# Mutating a nanobody against a HicA family toxin

The starting design is a nanobody (VHH) that sits against its target, a type II toxin-antitoxin system HicA family toxin from Actinomycetes, using all three complementarity-determining regions (CDRs). Every structure and outcome here comes from prediction, not from measurement.

Target sequence: MTKRQKLLRNIRRQAKKTGVSYRETEGGRHTIVHLGIGRPVPIPRHNEIPERTTEAIYKETEEYLGKRWWKQ

Starting nanobody: EVQLVESGGGVVQPGGSLRLSCAASGFALSTYATYWYRQAAGIERELIASIYPTGKTNYADSVKGRFTISRDNSENTMYLQMNSLRAEDTGLYYCVKVTEVTVSPSPYNPSGHWGQGTLVTVSS

In silico complex, binder last:
Amino acid sequence: MTKRQKLLRNIRRQAKKTGVSYRETEGGRHTIVHLGIGRPVPIPRHNEIPERTTEAIYKETEEYLGKRWWKQ
Amino acid sequence: EVQLVESGGGVVQPGGSLRLSCAASGFALSTYATYWYRQAAGIERELIASIYPTGKTNYADSVKGRFTISRDNSENTMYLQMNSLRAEDTGLYYCVKVTEVTVSPSPYNPSGHWGQGTLVTVSS
């Protein structure tokens, strides 16, 4: 399990490092992360996120933030 | 010192083409995301194209299929090729290097390094 706030903080930190615009909006059951005008990345609103889901979210950000950036 | 200088704007007929240039200094385009915004008179700025450090590109629906962002890393220059221009494409075009990441729903005026803009006029 990965804490939701840690996942969001990791994405924000990488966005800052690479100059990628970061925004959050709220959907029904998800927070929606926007990386520039790229495809929205939905994040579950649970405090704890299963590792399979965490990995999937990181992979969705990979095309904007760098190949395997979260494994650096 | 970070600077961005746009050029290539002008007057063109509907259906015509223009290529805008953005000469960057003080940072490498290959390491940071950079963007094209435009602003028509009396309207908020619109983010229309992005190129990410990975080389991935994305476009606003209003320009998708007509505009192409690219970069030449050896010249440290970003381009916007604009085809099939329409009257509604008239406006001041800016290139931008964003410097601040914010948790905000508004994409209209991010903090960053902005060029002075280059004017594109599409008139019949």

Residues are numbered sequentially along each chain. In CDR1, Tyr32 rests on target Thr18, Ala33 forms a backbone hydrogen bond with the same residue, and Tyr35 bonds to the backbone of target Ser21. In CDR2, Tyr52 lies among target Val20, Leu35 and Tyr64, while Thr54 and Lys56 meet a target helix at Glu63. Framework Leu47 touches target Ile37, and CDR3 reaches target Ala15, Lys16 and Tyr22 through Glu24.

Each mutant alters the binder and is compared with the working design, the best one so far.

## Ser50 to Lys

Replacing Ser50 with Lys is computed to be unfavorable, so Ser stays. This CDR2 serine only grazes target Ile37. A long, charged side chain may fit poorly beside that hydrophobic residue, but the mutant has no reliable pose to confirm this.

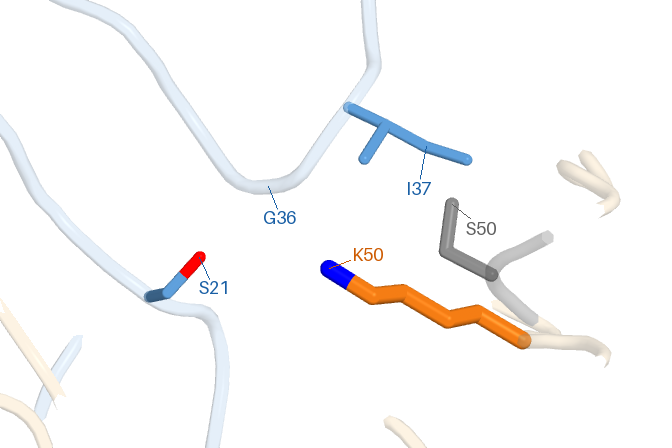
Ser50 to Lys, with the old side chain in gray, the new one in orange and target Ser21, Gly36 and Ile37 in blue. These views use one predicted model apiece and draw its polar contacts as dashes; the text counts only contacts that most of the models share.

## Tyr52 to Met

The Tyr52 to Met mutant is computed to be unfavorable and is set aside. Tyr packs against target Val20, Leu35 and Tyr64 and hydrogen bonds to the target backbone at Leu35, Ile37 and Gly38. The mutant cannot be placed with confidence. Met is hydrophobic but lacks the ring and hydroxyl, which may explain the loss.

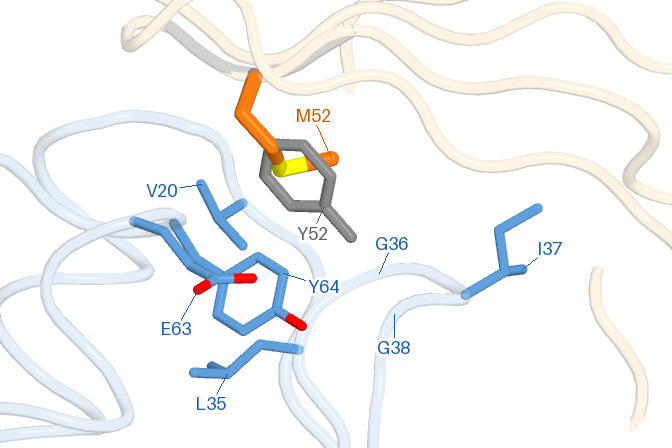
Tyr52 to Met among target Val20, Leu35, Ile37, Gly38 and Tyr64.

## Tyr32 to Asn

Changing Tyr32 to Asn is computed to be neutral, and the working design stands. Asn rests on target Thr18 as Tyr does, suggesting that this contact needs no ring. Elsewhere, binder Thr54 gains a contact with target Gly66, and binder Val101 loses one with target Ala15.

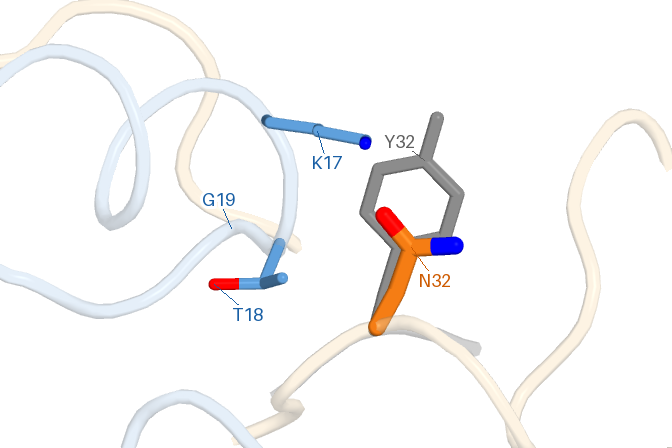
Tyr32 to Asn beside target Lys17, Thr18 and Gly19.

## Tyr32 to Gln

Tyr32 to Gln is computed to be favorable and enters the working design. Gln keeps the contact with target Thr18 and adds a hydrogen bond to the backbone of target Lys17. Backbone carbonyls at the end of a helix often lack partners, and Gln, one methylene longer than Asn, probably has the reach to supply one.

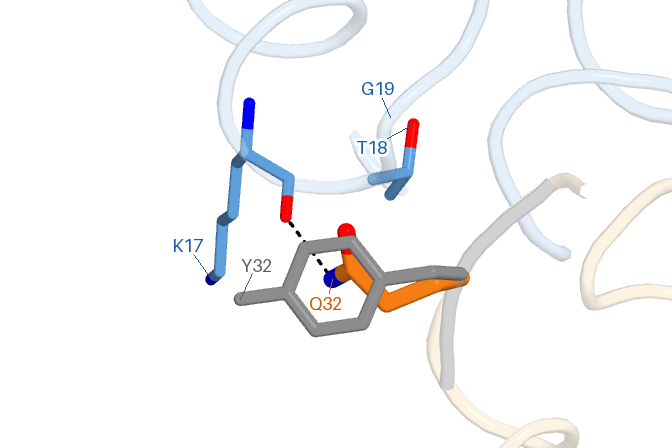
Tyr32 to Gln beside target Lys17, Thr18 and Gly19.

## Tyr52 to Asn

With Asn in place of Tyr52, the outcome is computed to be strongly unfavorable, and Tyr is retained. No dependable pose emerges. Asn can form hydrogen bonds, but it is probably too short and polar to replace a ring lying between target Val20, Leu35 and Tyr64.

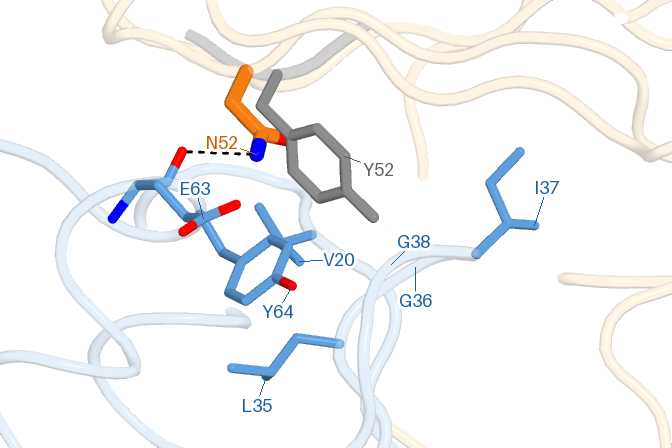
Tyr52 to Asn among target Val20, Leu35, Ile37, Gly38 and Tyr64.

## Ala33 to Pro

Mutating Ala33 to Pro is computed to be strongly unfavorable, so Ala remains. Ala touches target Val20 and pairs its backbone with that of target Thr18. Proline lacks an amide hydrogen and restricts the backbone, and either could disrupt this pairing, although the mutant's pose is uncertain.

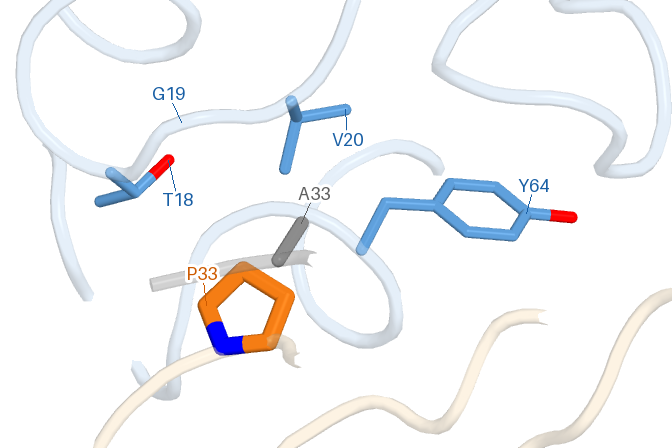
Ala33 to Pro near target Thr18, Gly19, Val20 and Tyr64.

## Tyr59 to Phe

The Tyr59 to Phe mutation is computed to be favorable and is carried forward. It removes a hydroxyl from a CDR2 residue that only brushes target Ile37, both before and after. The contacts do not explain the gain.

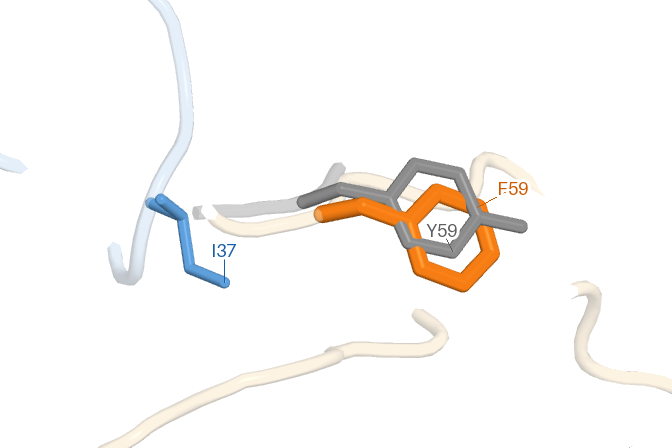
Tyr59 to Phe near target Ile37.

## Asn58 to Glu

Asn58 to Glu is computed to make little difference and is not kept. In CDR2, Glu preserves the packing against target Ile37, bonds to its backbone, and both touches and hydrogen bonds to target Tyr64. Meanwhile, binder Tyr52 picks up target Gly36 but loses its bonds to target Leu35 and Gly38. The gains and losses may cancel.

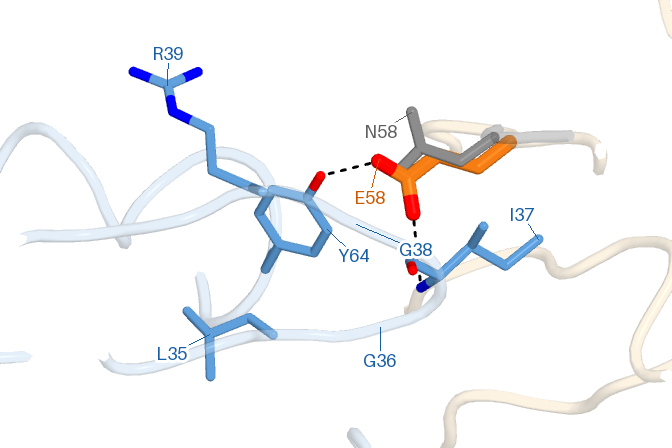
Asn58 to Glu beside target Leu35 through Arg39 and Tyr64.

## Tyr52 to Ala

Trimming Tyr52 to Ala is computed to be strongly unfavorable, and the mutant is dropped. Its placement is unreliable, but a methyl group presumably leaves the space between target Val20, Leu35 and Tyr64 unfilled. The smaller penalty for Met than for Asn or Ala suggests that hydrophobic bulk supplies part of what Tyr offers.

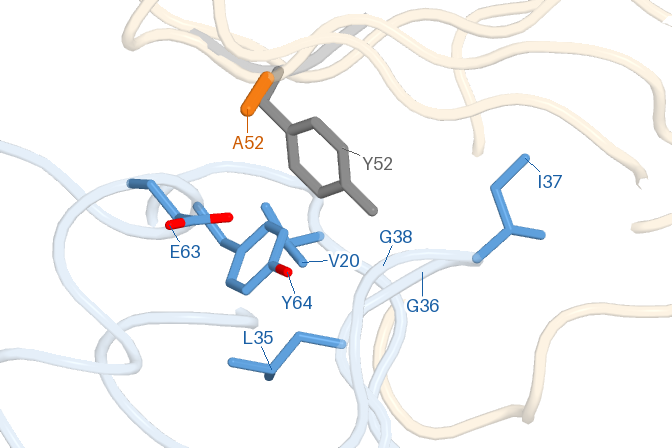
Tyr52 to Ala among target Val20, Leu35, Ile37, Gly38 and Tyr64.

## Pro53 to Ile

Exchanging Pro53 for Ile is computed to be strongly favorable, and this mutant becomes the working design. Pro touches only target Thr18, whereas Ile also reaches target Leu65 and Gly66. Its larger, branched side chain likely covers more nonpolar surface. Removing proline may also let CDR2 settle differently: binder Thr54 now meets target Gly66, and binder Asn58 bonds to the backbone of target Gly38.

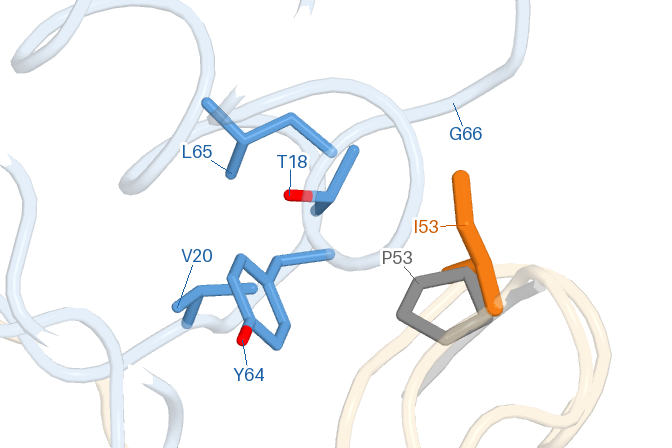
Pro53 to Ile with target Thr18, Val20, Tyr64, Leu65 and Gly66.

## Val103 to Phe

The Val103 to Phe mutant is computed to be neutral, so Val stays. Both side chains lie against target Glu24, and the larger ring finds no additional partner for CDR3.

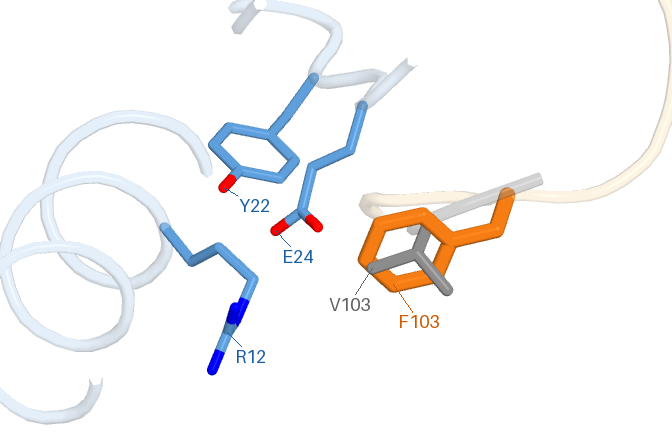
Val103 to Phe near target Arg12, Tyr22 and Glu24.

## Pro105 to Phe

Substituting Phe for Pro105 is computed to change little and is not adopted. This CDR3 proline skims target Arg23, and Phe adds only a glancing contact with target Ser21. Binder Val98 and Val101 lose contacts with target Ser21 and Arg12, respectively, at no evident cost.

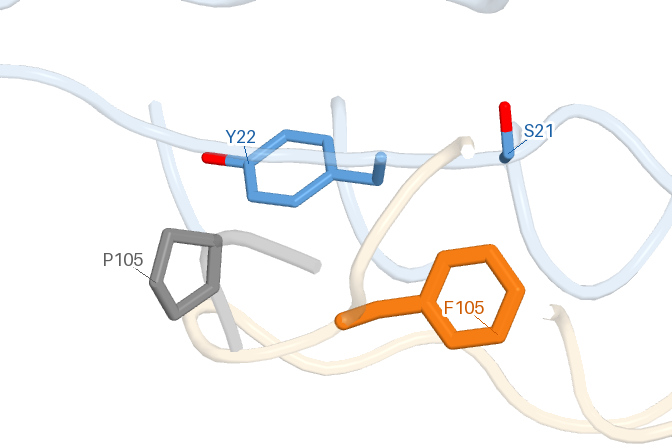
Pro105 to Phe near target Ser21 and Tyr22, with the old binder laid onto the new pose.

## Pro105 to Leu

Pro105 to Leu is computed to be neutral, leaving the working design as it is. Like Pro, Leu hardly reaches target Arg23, so it probably buries little surface. Binder Val98 again loses contact with target Ser21.

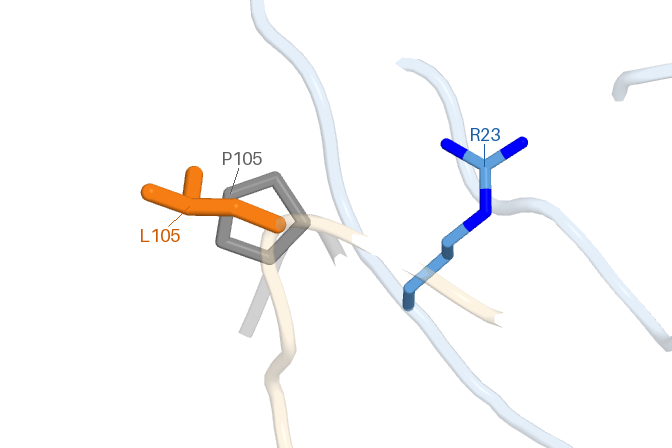
Pro105 to Leu near target Arg23.

## Ala33 to Trp

Enlarging Ala33 to Trp is computed to be strongly unfavorable, and Ala is kept. The mutant yields no trustworthy pose. Ala lies close against target Thr18 and Val20, where an indole ring would probably force the paired backbones apart. Together with the Pro result, this suggests a need for a small residue with an ordinary backbone.

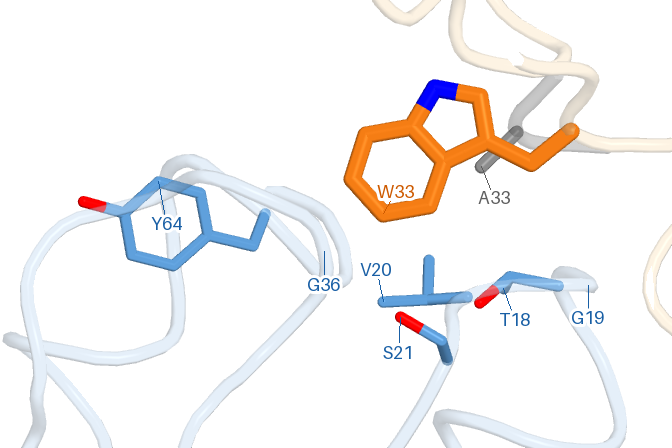
Ala33 to Trp with target Thr18 through Ser21, Gly36 and Tyr64.

## Asn58 to Asp and Val98 to Leu

Made together, Asn58 to Asp and Val98 to Leu are computed to be favorable, and both are carried forward. Each keeps its predecessor's contacts: Asp touches target Ile37 and bonds to the backbone of target Gly38, while Leu, in CDR3, rests on target Ser21.

The contacts change elsewhere. Binder Ser50, Tyr52 and Val101 gain packing against target Ile37, Gly36 and Gly19, respectively. Binder Tyr52 loses its bonds to target Leu35 and Gly38, and binder Lys56 loses a salt bridge with target Glu63. A closer overall fit may outweigh these losses, but neither mutation can be credited alone.

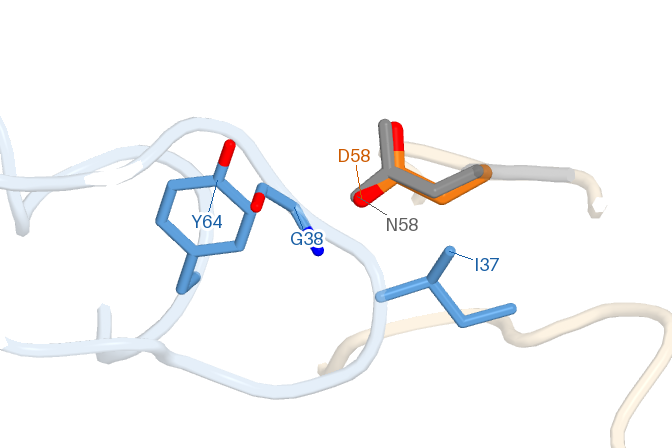
Asn58 to Asp beside target Ile37, Gly38 and Tyr64.

## Thr102 to Ser

Shortening Thr102 to Ser is computed to be neutral, and Thr remains. Either residue only grazes target Arg12 and Tyr22, so this CDR3 methyl group appears to matter little.

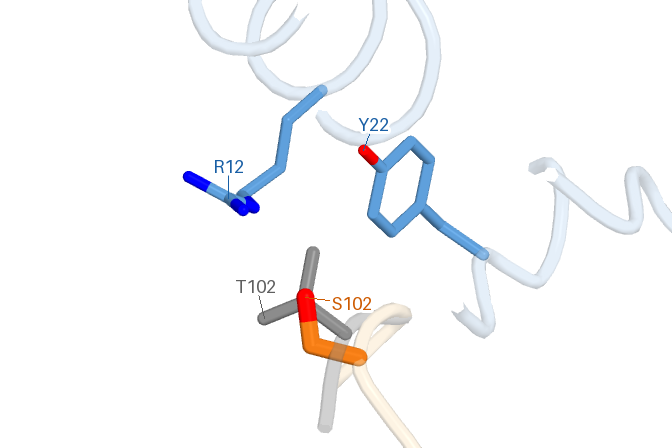
Thr102 to Ser near target Arg12 and Tyr22.

## Pro105 to Arg

The Pro105 to Arg mutant is computed to be about level with the working design and is not retained. Pro's faint touch on target Arg23 gives way to no consistent contact. As with Phe and Leu, the result suggests a tolerant position at the interface rim.

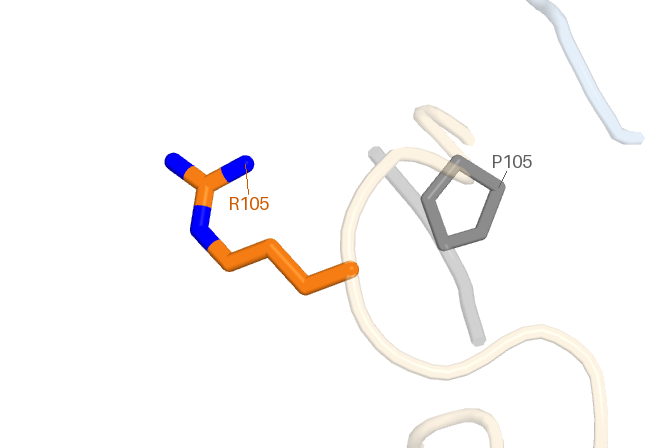
Pro105 to Arg, with the old binder laid onto the new pose and no target residue close enough to draw.

## Leu98 to Thr

Changing Leu98 to Thr is computed to be unfavorable, so Leu stays. The shorter, more polar Thr leaves target Ser21 and only brushes target Gly19. Binder Val101 gains packing against target Tyr22 but loses its backbone hydrogen bond to that residue and its contacts with target Gly19 and Val20. Because earlier mutants lose the Ser21 contact without penalty, the disturbance at Val101 may matter more.

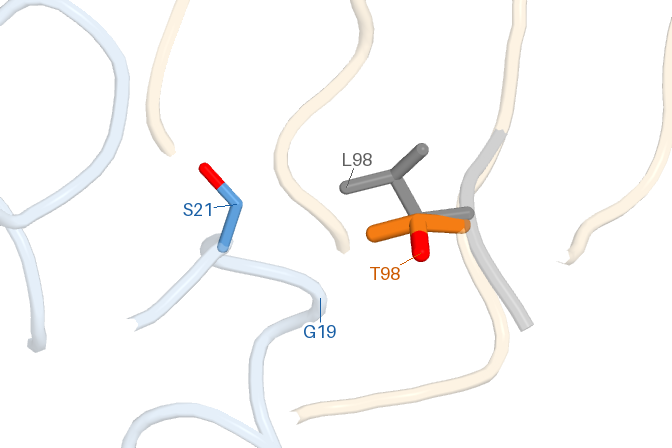
Leu98 to Thr beside target Gly19 and Ser21.

## The final design and what the target favors

The best design carries Tyr32 to Gln, Pro53 to Ile, Asn58 to Asp, Tyr59 to Phe and Val98 to Leu. It is computed to be far more favorable than the start, with a confidently predicted interface.

Final nanobody: EVQLVESGGGVVQPGGSLRLSCAASGFALSTQATYWYRQAAGIERELIASIYITGKTDFADSVKGRFTISRDNSENTMYLQMNSLRAEDTGLYYCVKLTEVTVSPSPYNPSGHWGQGTLVTVSS

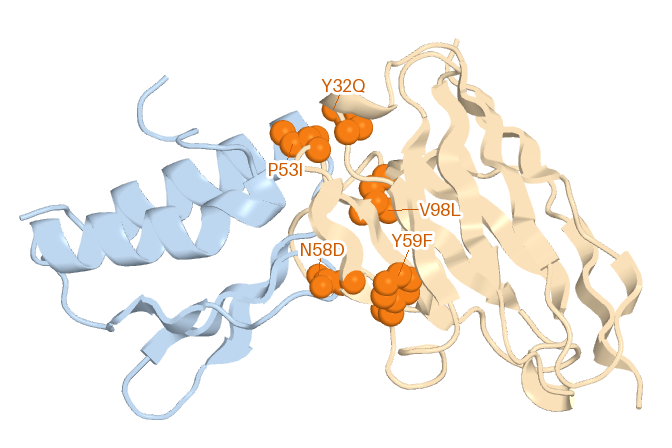
The final complex, with the target in pale blue, the binder in pale orange and side chains that differ from the start as orange spheres.

The predictions favor a binder that hydrogen bonds to the target's exposed backbone while covering target Val20, Ile37, Tyr64 and Leu65. In CDR2, this means the ring and hydroxyl of Tyr52 beside a branched hydrophobic residue at 53. In CDR1, it means a small Ala33 and an amide at 32 long enough to reach the backbone of target Lys17. Asp58 and Leu98 are favored as a pair, with binder Val101 lying along target Gly19 to Tyr22, and Phe59 is preferred for reasons the contacts do not reveal.

The substitutions tried at binder positions 102, 103 and 105 make little predicted difference. The changes the predictions disfavor are Met, Asn or Ala at 52, Pro or a bulky ring at 33, Lys at 50 and Thr at 98.